# A nanobody against an actinomycete monooxygenase

The target was an antibiotic biosynthesis monooxygenase from Actinomycetes, possibly a single domain of the protein. Its site comprised a helical face, a neighbouring stretch of β-strand and the loop-rich segment between them.

Target sequence: MSIVTVLDITFIADKAEEALGLFDDILVATRAFEGCEGVDVLVQQDDKTRVLVIERWASIEADTAYRAWRASEGPSPLAAYIAAAPTVRFFDPR

Starting nanobody: QVQLVETGGGLVQPGGSLRLSCTASGFTFSTQYATWYRQAPGKQRELVAVISPIGGVTNYTDSVRGRFTISRDNTKNMVYLQMNSLKPEDTAVYYCNVLLLDSWGQGTQVTVSS

Computed backbone of the complex, before any changes:
């Protein structure tokens, strides 16, 4: 059953543009991962440090396998740019 | 202020079982992918298990699949690792965490020896 994963990320104020550039590089492998159906990155209009990452996955199992794979690679280079732990919500597509 | 506290480690014989617990302060596990890692002496820290934010879906490194179970209790803000059929190669310090957080607890030592 397909699912949408929404990550709500707050970047460190002086580093948001650099972080988004790094994130573009990271997302190449994300979009290629088995079960990924697409990723959109949304930057809040009135606060450029607030970003929503909208990920479409064929199943929650595919999403969780992807997270395990990223966790197994070691520390994410993005972690140094994040002001607080991101929150994650799951949604059913309509 | 984020803190992670691991408990439940100990000395156990091969084939034995242990249950590890993780408590967190400064955030709640219910919005996070929770993880267990382990680090044996002289080795890099390695992923053991991941559990989805609401706790329905898990993934494991191959060496523990079928023997270890990650679980969570969001009402207690806790994450667990049930370790069965323990082997000497499971000897390590075990750490819990969440994705994208670079803050670590002291870990809990698991020693599997006869």
């Amino acid at each position: 059953m397909s699912i949408v994963t929404v990550l709500d990320i707050t970047f460190i104020a002086d580093k948001a543009e650099e972080a988004l550039g790094l994130f573009d590089d990271i997302l190449v492998a994300t979009r290629a991962f088995e079960g990924c159906e697409g990723v959109d990155v949304l930057v809040q209009q009135d606060d450029k440090t607030r970003v929503l990452v909208i990920e479409r996955w064929a199943s929650i199992e595919a999403d969780t396998a992807y997270r395990a794979w990223r966790a197994s690679e070691g520390p994410s280079p993005l972690a140094a740019y994040i002001a607080a732990a991101p929150t994650v919500r799951f949604f059913d597509p309509r | 202020q984020v803190q992670l506290v691991e408990t439940g480690g100990g000395l156990v014989q091969p084939g034995g079982s242990l249950r590890l617990s993780c408590t967190a302060s400064g955030f709640t596990f219910s919005t996070q992918y929770a993880t267990w890692y382990r680090q044996a002496p002289g080795k890099q820290r390695e992923l053991v298990a991941v559990i989805s934010p609401i706790g329905g879906v898990t993934n494991y490194t191959d060496s523990v699949r079928g023997r270890f179970t990650i679980s969570r209790d969001n009402t207690k803000n806790m994450v667990y690792l049930q370790m069965n059929s323990l082997k000497p190669e499971d000897t390590a310090v075990y750490y819990c965490n969440v994705l994208l957080l670079d803050s670590w607890g002291q870990g809990t030592q698991v020693t599997v020896s006869s």

Numbering ran sequentially along each chain, without an antibody scheme. All structures were modelled, so every effect on binding is a prediction rather than a measurement. Each round made replacements in the parent, the best nanobody up to that point, and was compared with it.

## CDR1 between helix and strand

Round 1, p.Tyr33Phe + p.Val57Ile, was predicted to bind more weakly. In the parent, Tyr33 hydrogen-bonded to target Asp63 and Arg67 and rested against Val88 and Phe90, while Val57 met target Ile60, Glu61 and Thr64. Phenylalanine lacks the hydroxyl for those bonds, a plausible cost, but the variant had no reliable pose and either replacement could have mattered.

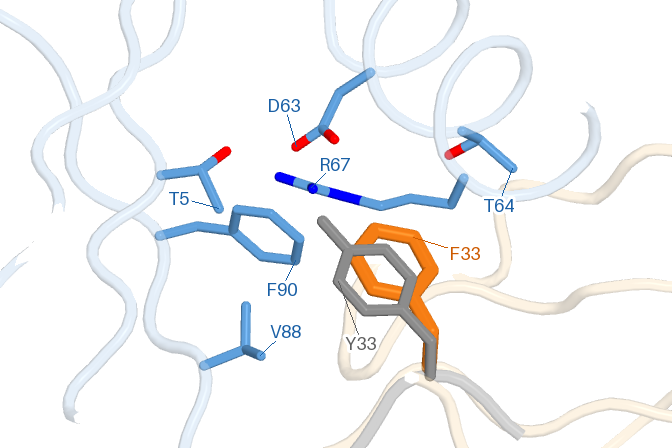
The p.Tyr33Phe replacement near target Asp63, Arg67, Val88 and Phe90, with the old side chain gray, the new one orange and target residues blue. Here and below, any dashes link polar atoms that lie close in one sampled model; only those that persist from model to model count as bonds in the text.

Predicted affinity was much lower in round 2, with p.Thr31Phe + p.Tyr33Asp + p.Leu100Asp. Thr31 had lain against target Thr87, its backbone bonded to Val88, and Leu100 against target Ile82 and Pro86. No trustworthy pose emerged, but the new carboxylates probably suited neither the acidic Asp63 nor that nonpolar patch.

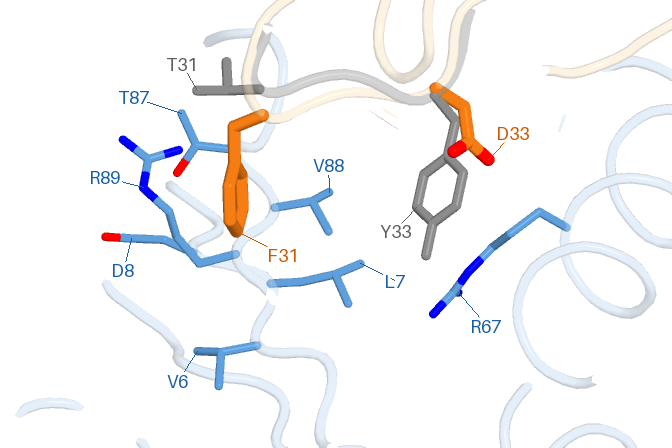
The p.Tyr33Asp and p.Thr31Phe replacements, laid onto the parent's pose, near target Arg67, Thr87 and Val88.

In round 3, p.Thr31Pro + p.Tyr33Asn + p.Ser52Thr was predicted to weaken binding greatly. The placement was uncertain. Proline lacks a backbone NH and may have disturbed pairing with the target strand, while asparagine could hardly span Tyr33's contacts. The effect at Ser52, which had touched target Phe90, could not be separated.

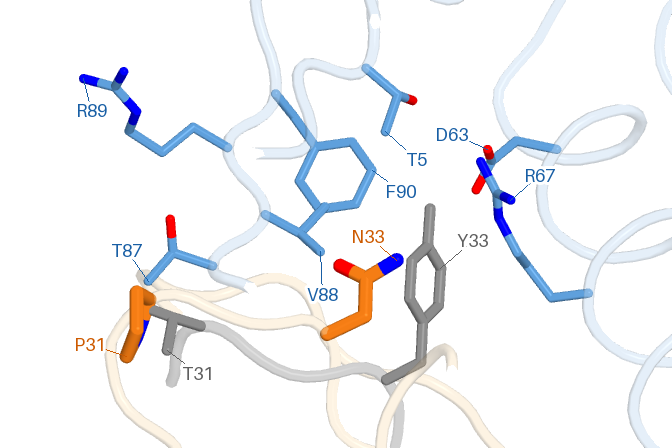
The p.Tyr33Asn and p.Thr31Pro replacements near target Asp63, Arg67, Thr87 and Val88.

Round 4 introduced p.Thr31Tyr + p.Tyr33Ile, and predicted affinity was far lower. Isoleucine offered neither a ring for target Val88 and Phe90 nor a polar group for Asp63 and Arg67. Without a dependable pose, the part played by Tyr31 remained unknown.

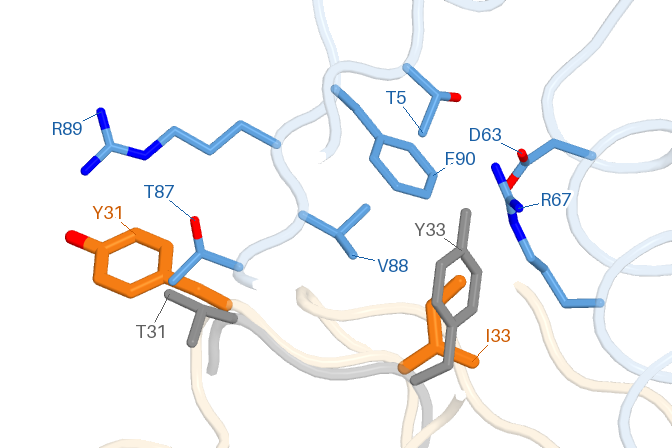
The p.Tyr33Ile and p.Thr31Tyr replacements near target Asp63, Arg67, Val88 and Phe90.

## The strand edge and its neighbours

The round 5 variant, p.Thr31Met + p.Leu99Tyr, was predicted to bind more tightly. Met31 kept the contact with target Thr87 and the backbone bond to Val88, and also reached Arg89. In CDR3, Leu99 had touched target Arg67 and Ala71, whereas Tyr99 touched Arg67 and Leu7. Both longer side chains plausibly covered more surface, though neither was tested alone. This variant became the parent.

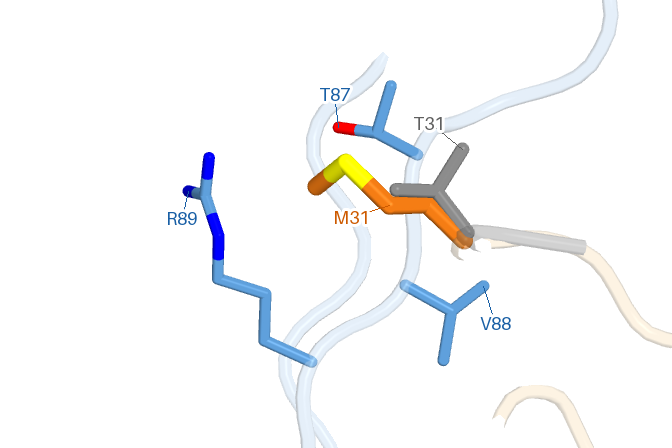
The p.Thr31Met replacement beside target Thr87, Val88 and Arg89.

Round 6, p.Met31Leu + p.Tyr33Phe + p.Val57Tyr, was predicted to bind far more weakly. It removed the Tyr33 hydroxyl again, put a branched side chain beside target Thr87 and Arg89, and added bulk near the helix. The model could not place it convincingly, so any of these might have contributed.

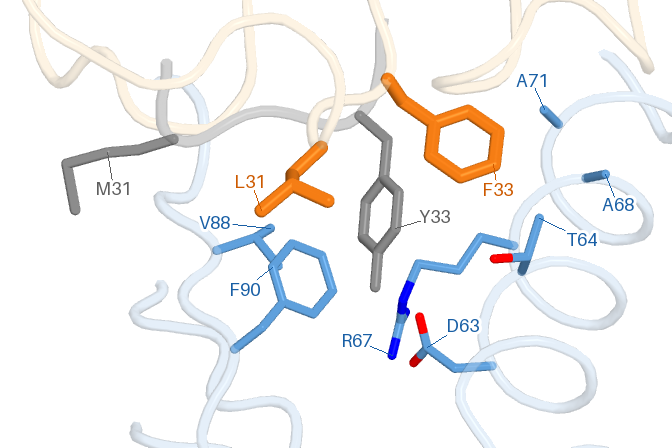
The p.Tyr33Phe and p.Met31Leu replacements, with target Asp63, Arg67, Val88 and Phe90.

With p.Gln32Pro + p.Asn59Ile, round 7 had much lower predicted affinity. Ile59 extended Asn59's contact with target Ala68 to Thr64 and Ala65, and Tyr99 gained a hydrogen bond to Arg67. However, Pro32 traded Gln32's hydrogen bond to the target Pro86 backbone for packing against Val88. Met31 lost its backbone bond and its Arg89 contact, and framework Leu47 lost target Ala71. Proline probably pulled CDR1 out of alignment with the strand.

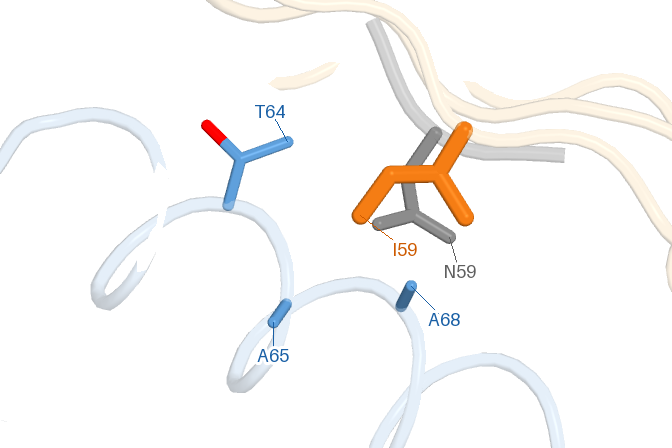
The p.Asn59Ile replacement beside target Thr64, Ala65 and Ala68.

## CDR2 on the helix, CDR3 alongside

Round 8 combined p.Val50Tyr + p.Pro53Phe + p.Asn59Tyr and was predicted to weaken binding sharply. Val50 and Asn59 had both met target Ala68, and Pro53 had fitted against target Val88 and Phe90. Three aromatic rings may have crowded these close contacts, although no credible pose was available to check.

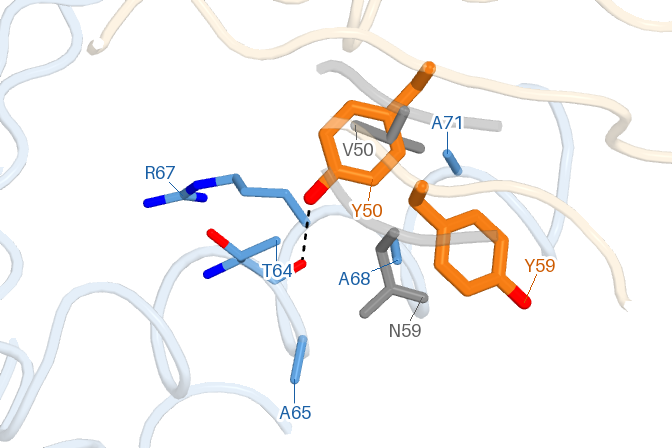
The p.Val50Tyr and p.Asn59Tyr replacements near target Thr64, Ala65 and Ala68.

Predicted affinity was lower for p.Asn59Tyr + p.Tyr99Ile in round 9. Tyr59 touched only target Ala68, as asparagine had. Ile99 merely grazed target Arg67, Pro86 and Val88, where tyrosine had packed against Leu7 and Arg67. The shorter side chain's lost reach seemed the likelier cause.

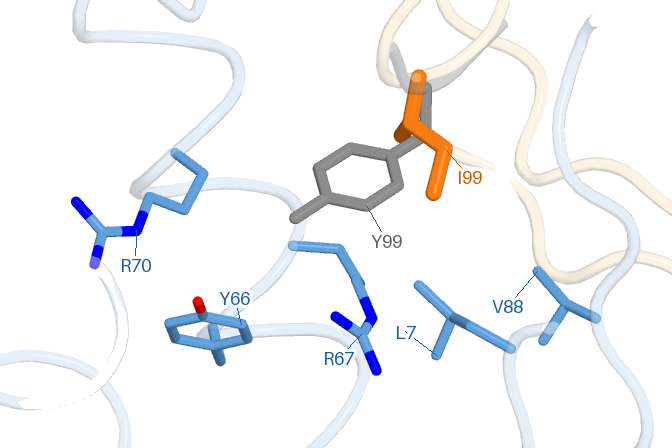
The p.Tyr99Ile replacement near target Leu7, Arg67 and Val88.

In round 10, p.Val57Leu + p.Leu101Phe was predicted to bind more weakly. Phe101 reached target Ala84 and Ala85, where leucine had made no lasting contact. Leu57 kept target Ile60 but lost Glu61 and Thr64, and Tyr33 stopped packing against Asp63. The looser fit along the helix apparently outweighed the new contact.

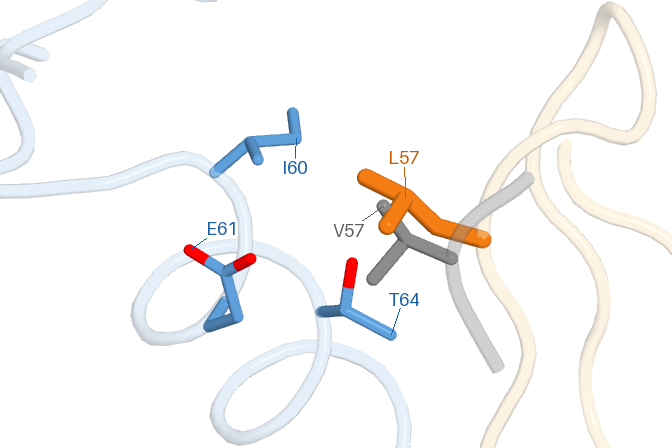
The p.Val57Leu replacement beside target Ile60, Glu61 and Thr64.

Round 11 tested p.Val50Tyr + p.Pro53Phe + p.Val57Ser, which had far lower predicted affinity. It shared two aromatic replacements with round 8 and likewise lacked a reliable pose, suggesting that at least one fitted poorly. Serine also offered less nonpolar surface than valine to target Ile60 and Thr64.

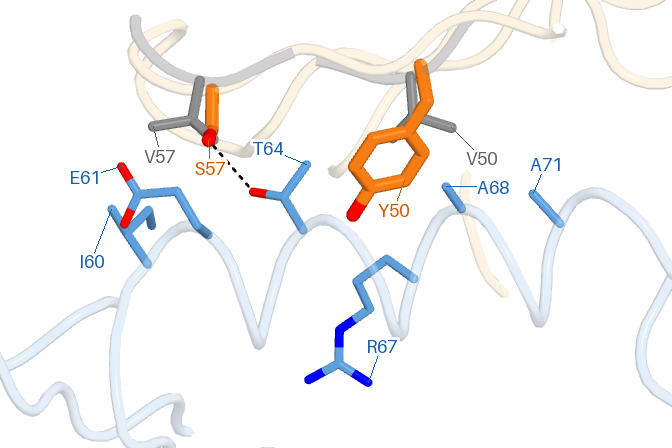
The p.Val50Tyr and p.Val57Ser replacements near target Ile60, Glu61, Thr64 and Ala68.

The round 12 pair, p.Val50Arg + p.Val98Leu, was predicted to weaken binding. In place of valine's contact with target Ala68, Arg50 formed a salt bridge with Asp63, hydrogen-bonded to Thr64 and lay against Ile60 and Phe90. Leu98 lost valine's faint contact with target Ala85. The nanobody sat in a different pose, so the salt bridge probably came at the expense of the original fit.

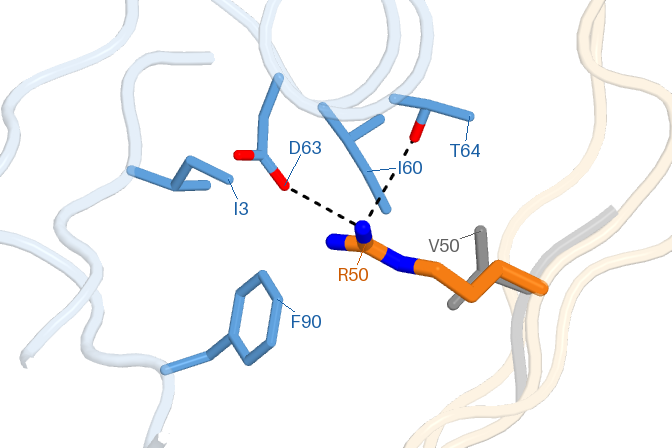
The p.Val50Arg replacement, with the parent laid onto the new pose, near target Ile60, Asp63, Thr64 and Phe90.

## The helical face and the adjoining loop

Round 13, p.Tyr33Asp + p.Asn59Leu, was predicted to bind much more weakly. Aspartate might in principle have paired with target Arg67, but it removed the ring and brought negative charge near Asp63. The pose was too uncertain to judge Leu59 against target Ala68.

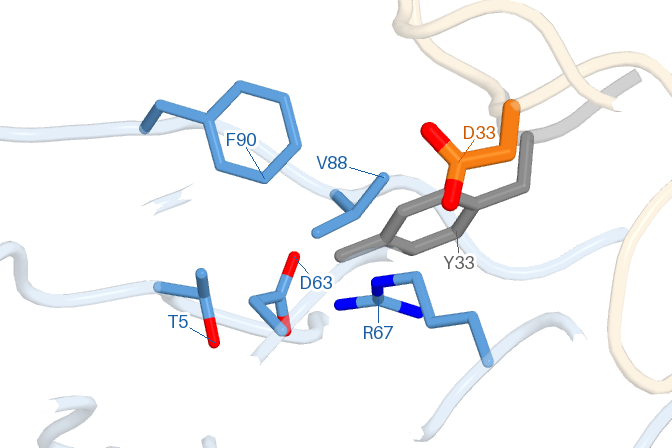
The p.Tyr33Asp replacement near target Asp63, Arg67, Val88 and Phe90.

For p.Tyr33Thr + p.Tyr99Gln + p.Asp102Ser in round 14, predicted affinity was far lower. Both rings that had met target Arg67 were gone, and threonine's hydroxyl probably lay too near the backbone to substitute for Tyr33's. Asp102 had only brushed target Ala79, making it a less likely cause, though no dependable pose confirmed this.

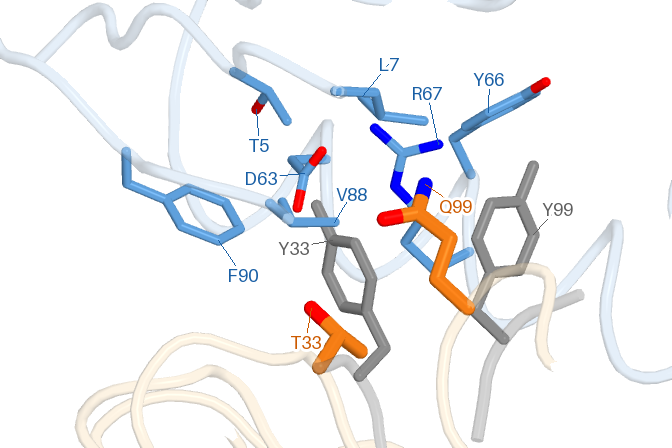
The p.Tyr33Thr and p.Tyr99Gln replacements near target Leu7, Asp63, Arg67 and Phe90.

Round 15 made one replacement, p.Thr35Phe, which was predicted to strengthen binding. Threonine had scarcely reached target Ala71, whereas the ring packed against it, and Tyr99 gained a hydrogen bond to target Arg67. Phenylalanine probably filled spare room over the small alanine. This variant became the parent.

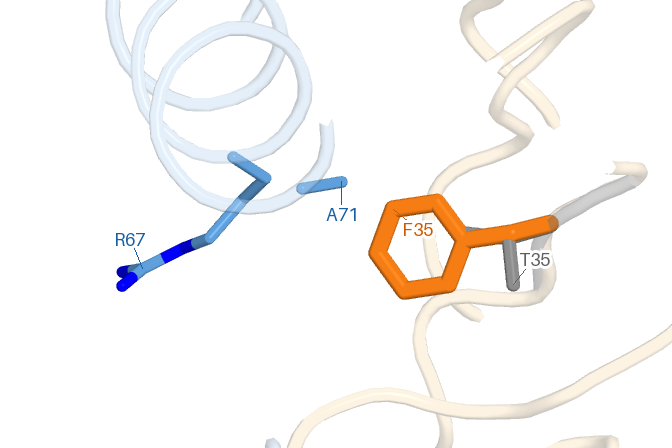
The p.Thr35Phe replacement beside target Arg67 and Ala71.

In round 16, p.Thr28Ser + p.Ala34Val + p.Asn59Ile was predicted to bind more tightly. Positions 28 and 34 made no sustained target contact before or after. Ile59 added target Thr64 and Ala65 to Ala68, a plausible nonpolar gain, although indirect effects from the other two remained possible. Ile59 had made the same contacts in round 7, which pointed further to Pro32 as that round's problem. All three replacements were carried forward.

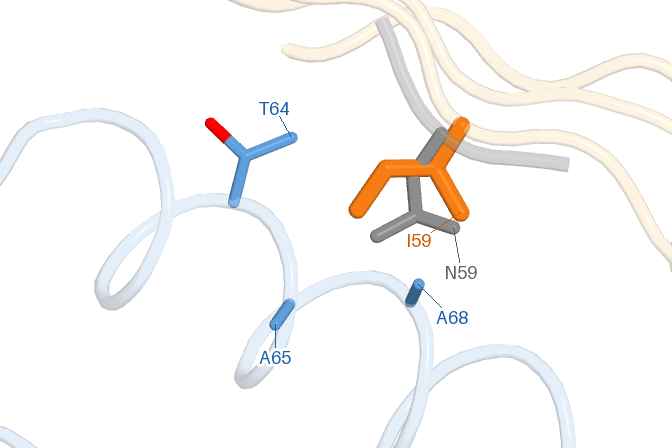
The p.Asn59Ile replacement near target Thr64, Ala65 and Ala68.

Round 17, p.Leu100Met, left predicted affinity essentially unchanged. Leucine by then touched target Leu78, Ile82 and Pro86, and methionine touched the same three, while binder Asp102 gained a contact with target Pro75. The patch appeared to accept either nonpolar side chain, and the parent was kept.

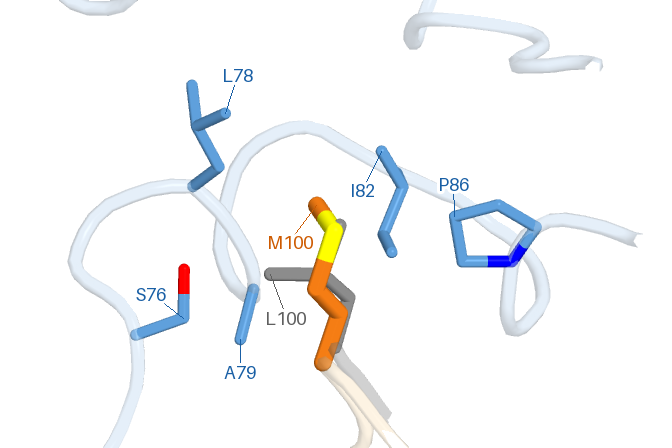
The p.Leu100Met replacement beside target Leu78, Ile82 and Pro86.

## The whole interface

The best design came from round 16 and carried p.Thr28Ser + p.Thr31Met + p.Ala34Val + p.Thr35Phe + p.Asn59Ile + p.Leu99Tyr. It was predicted to bind far more tightly than the starting nanobody, with a confidently modelled interface.

Final nanobody: QVQLVETGGGLVQPGGSLRLSCTASGFSFSMQYVFWYRQAPGKQRELVAVISPIGGVTIYTDSVRGRFTISRDNTKNMVYLQMNSLKPEDTAVYYCNVYLLDSWGQGTQVTVSS

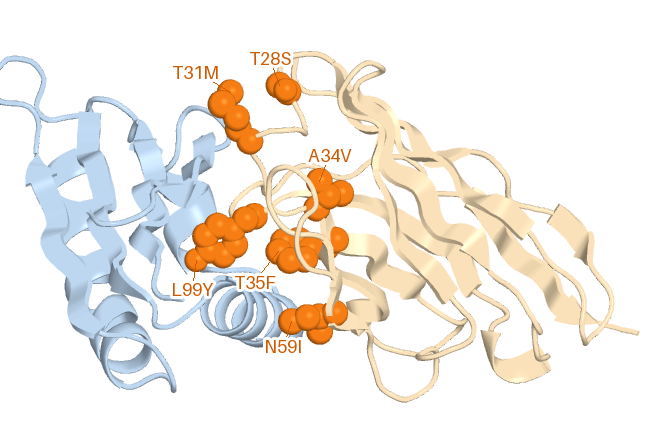
The final complex, with the target pale blue, the binder pale orange and side chains that differ from the start as orange spheres.

The predictions favored tyrosine at binder position 33, bridging the helix and strand of the target: its hydroxyl suited Asp63 and Arg67, and its ring suited Val88 and Phe90. Every variant without it had lower predicted affinity, although each also carried other replacements. Binder Tyr99 supplied a second ring and hydrogen bond at Arg67 while reaching target Leu7. Along the strand, the favored arrangement had binder Met31 backbone-bonded to Val88 and Gln32 bonded to the backbone of Pro86.

Elsewhere the predictions favored nonpolar side chains sized to the space. Phe35 over target Ala71 was the only gain traced to a single replacement. Compact Val50, Val57 and Ile59, with framework Leu47, lined the helix, Pro53 fitted against the strand, and leucine or methionine at position 100 covered target Leu78, Ile82 and Pro86. On the evidence of combined replacements, the predictions argued against proline at binder positions 31 and 32, aspartate at 33 or 100, arginine at 50, and clusters of bulky rings in CDR2.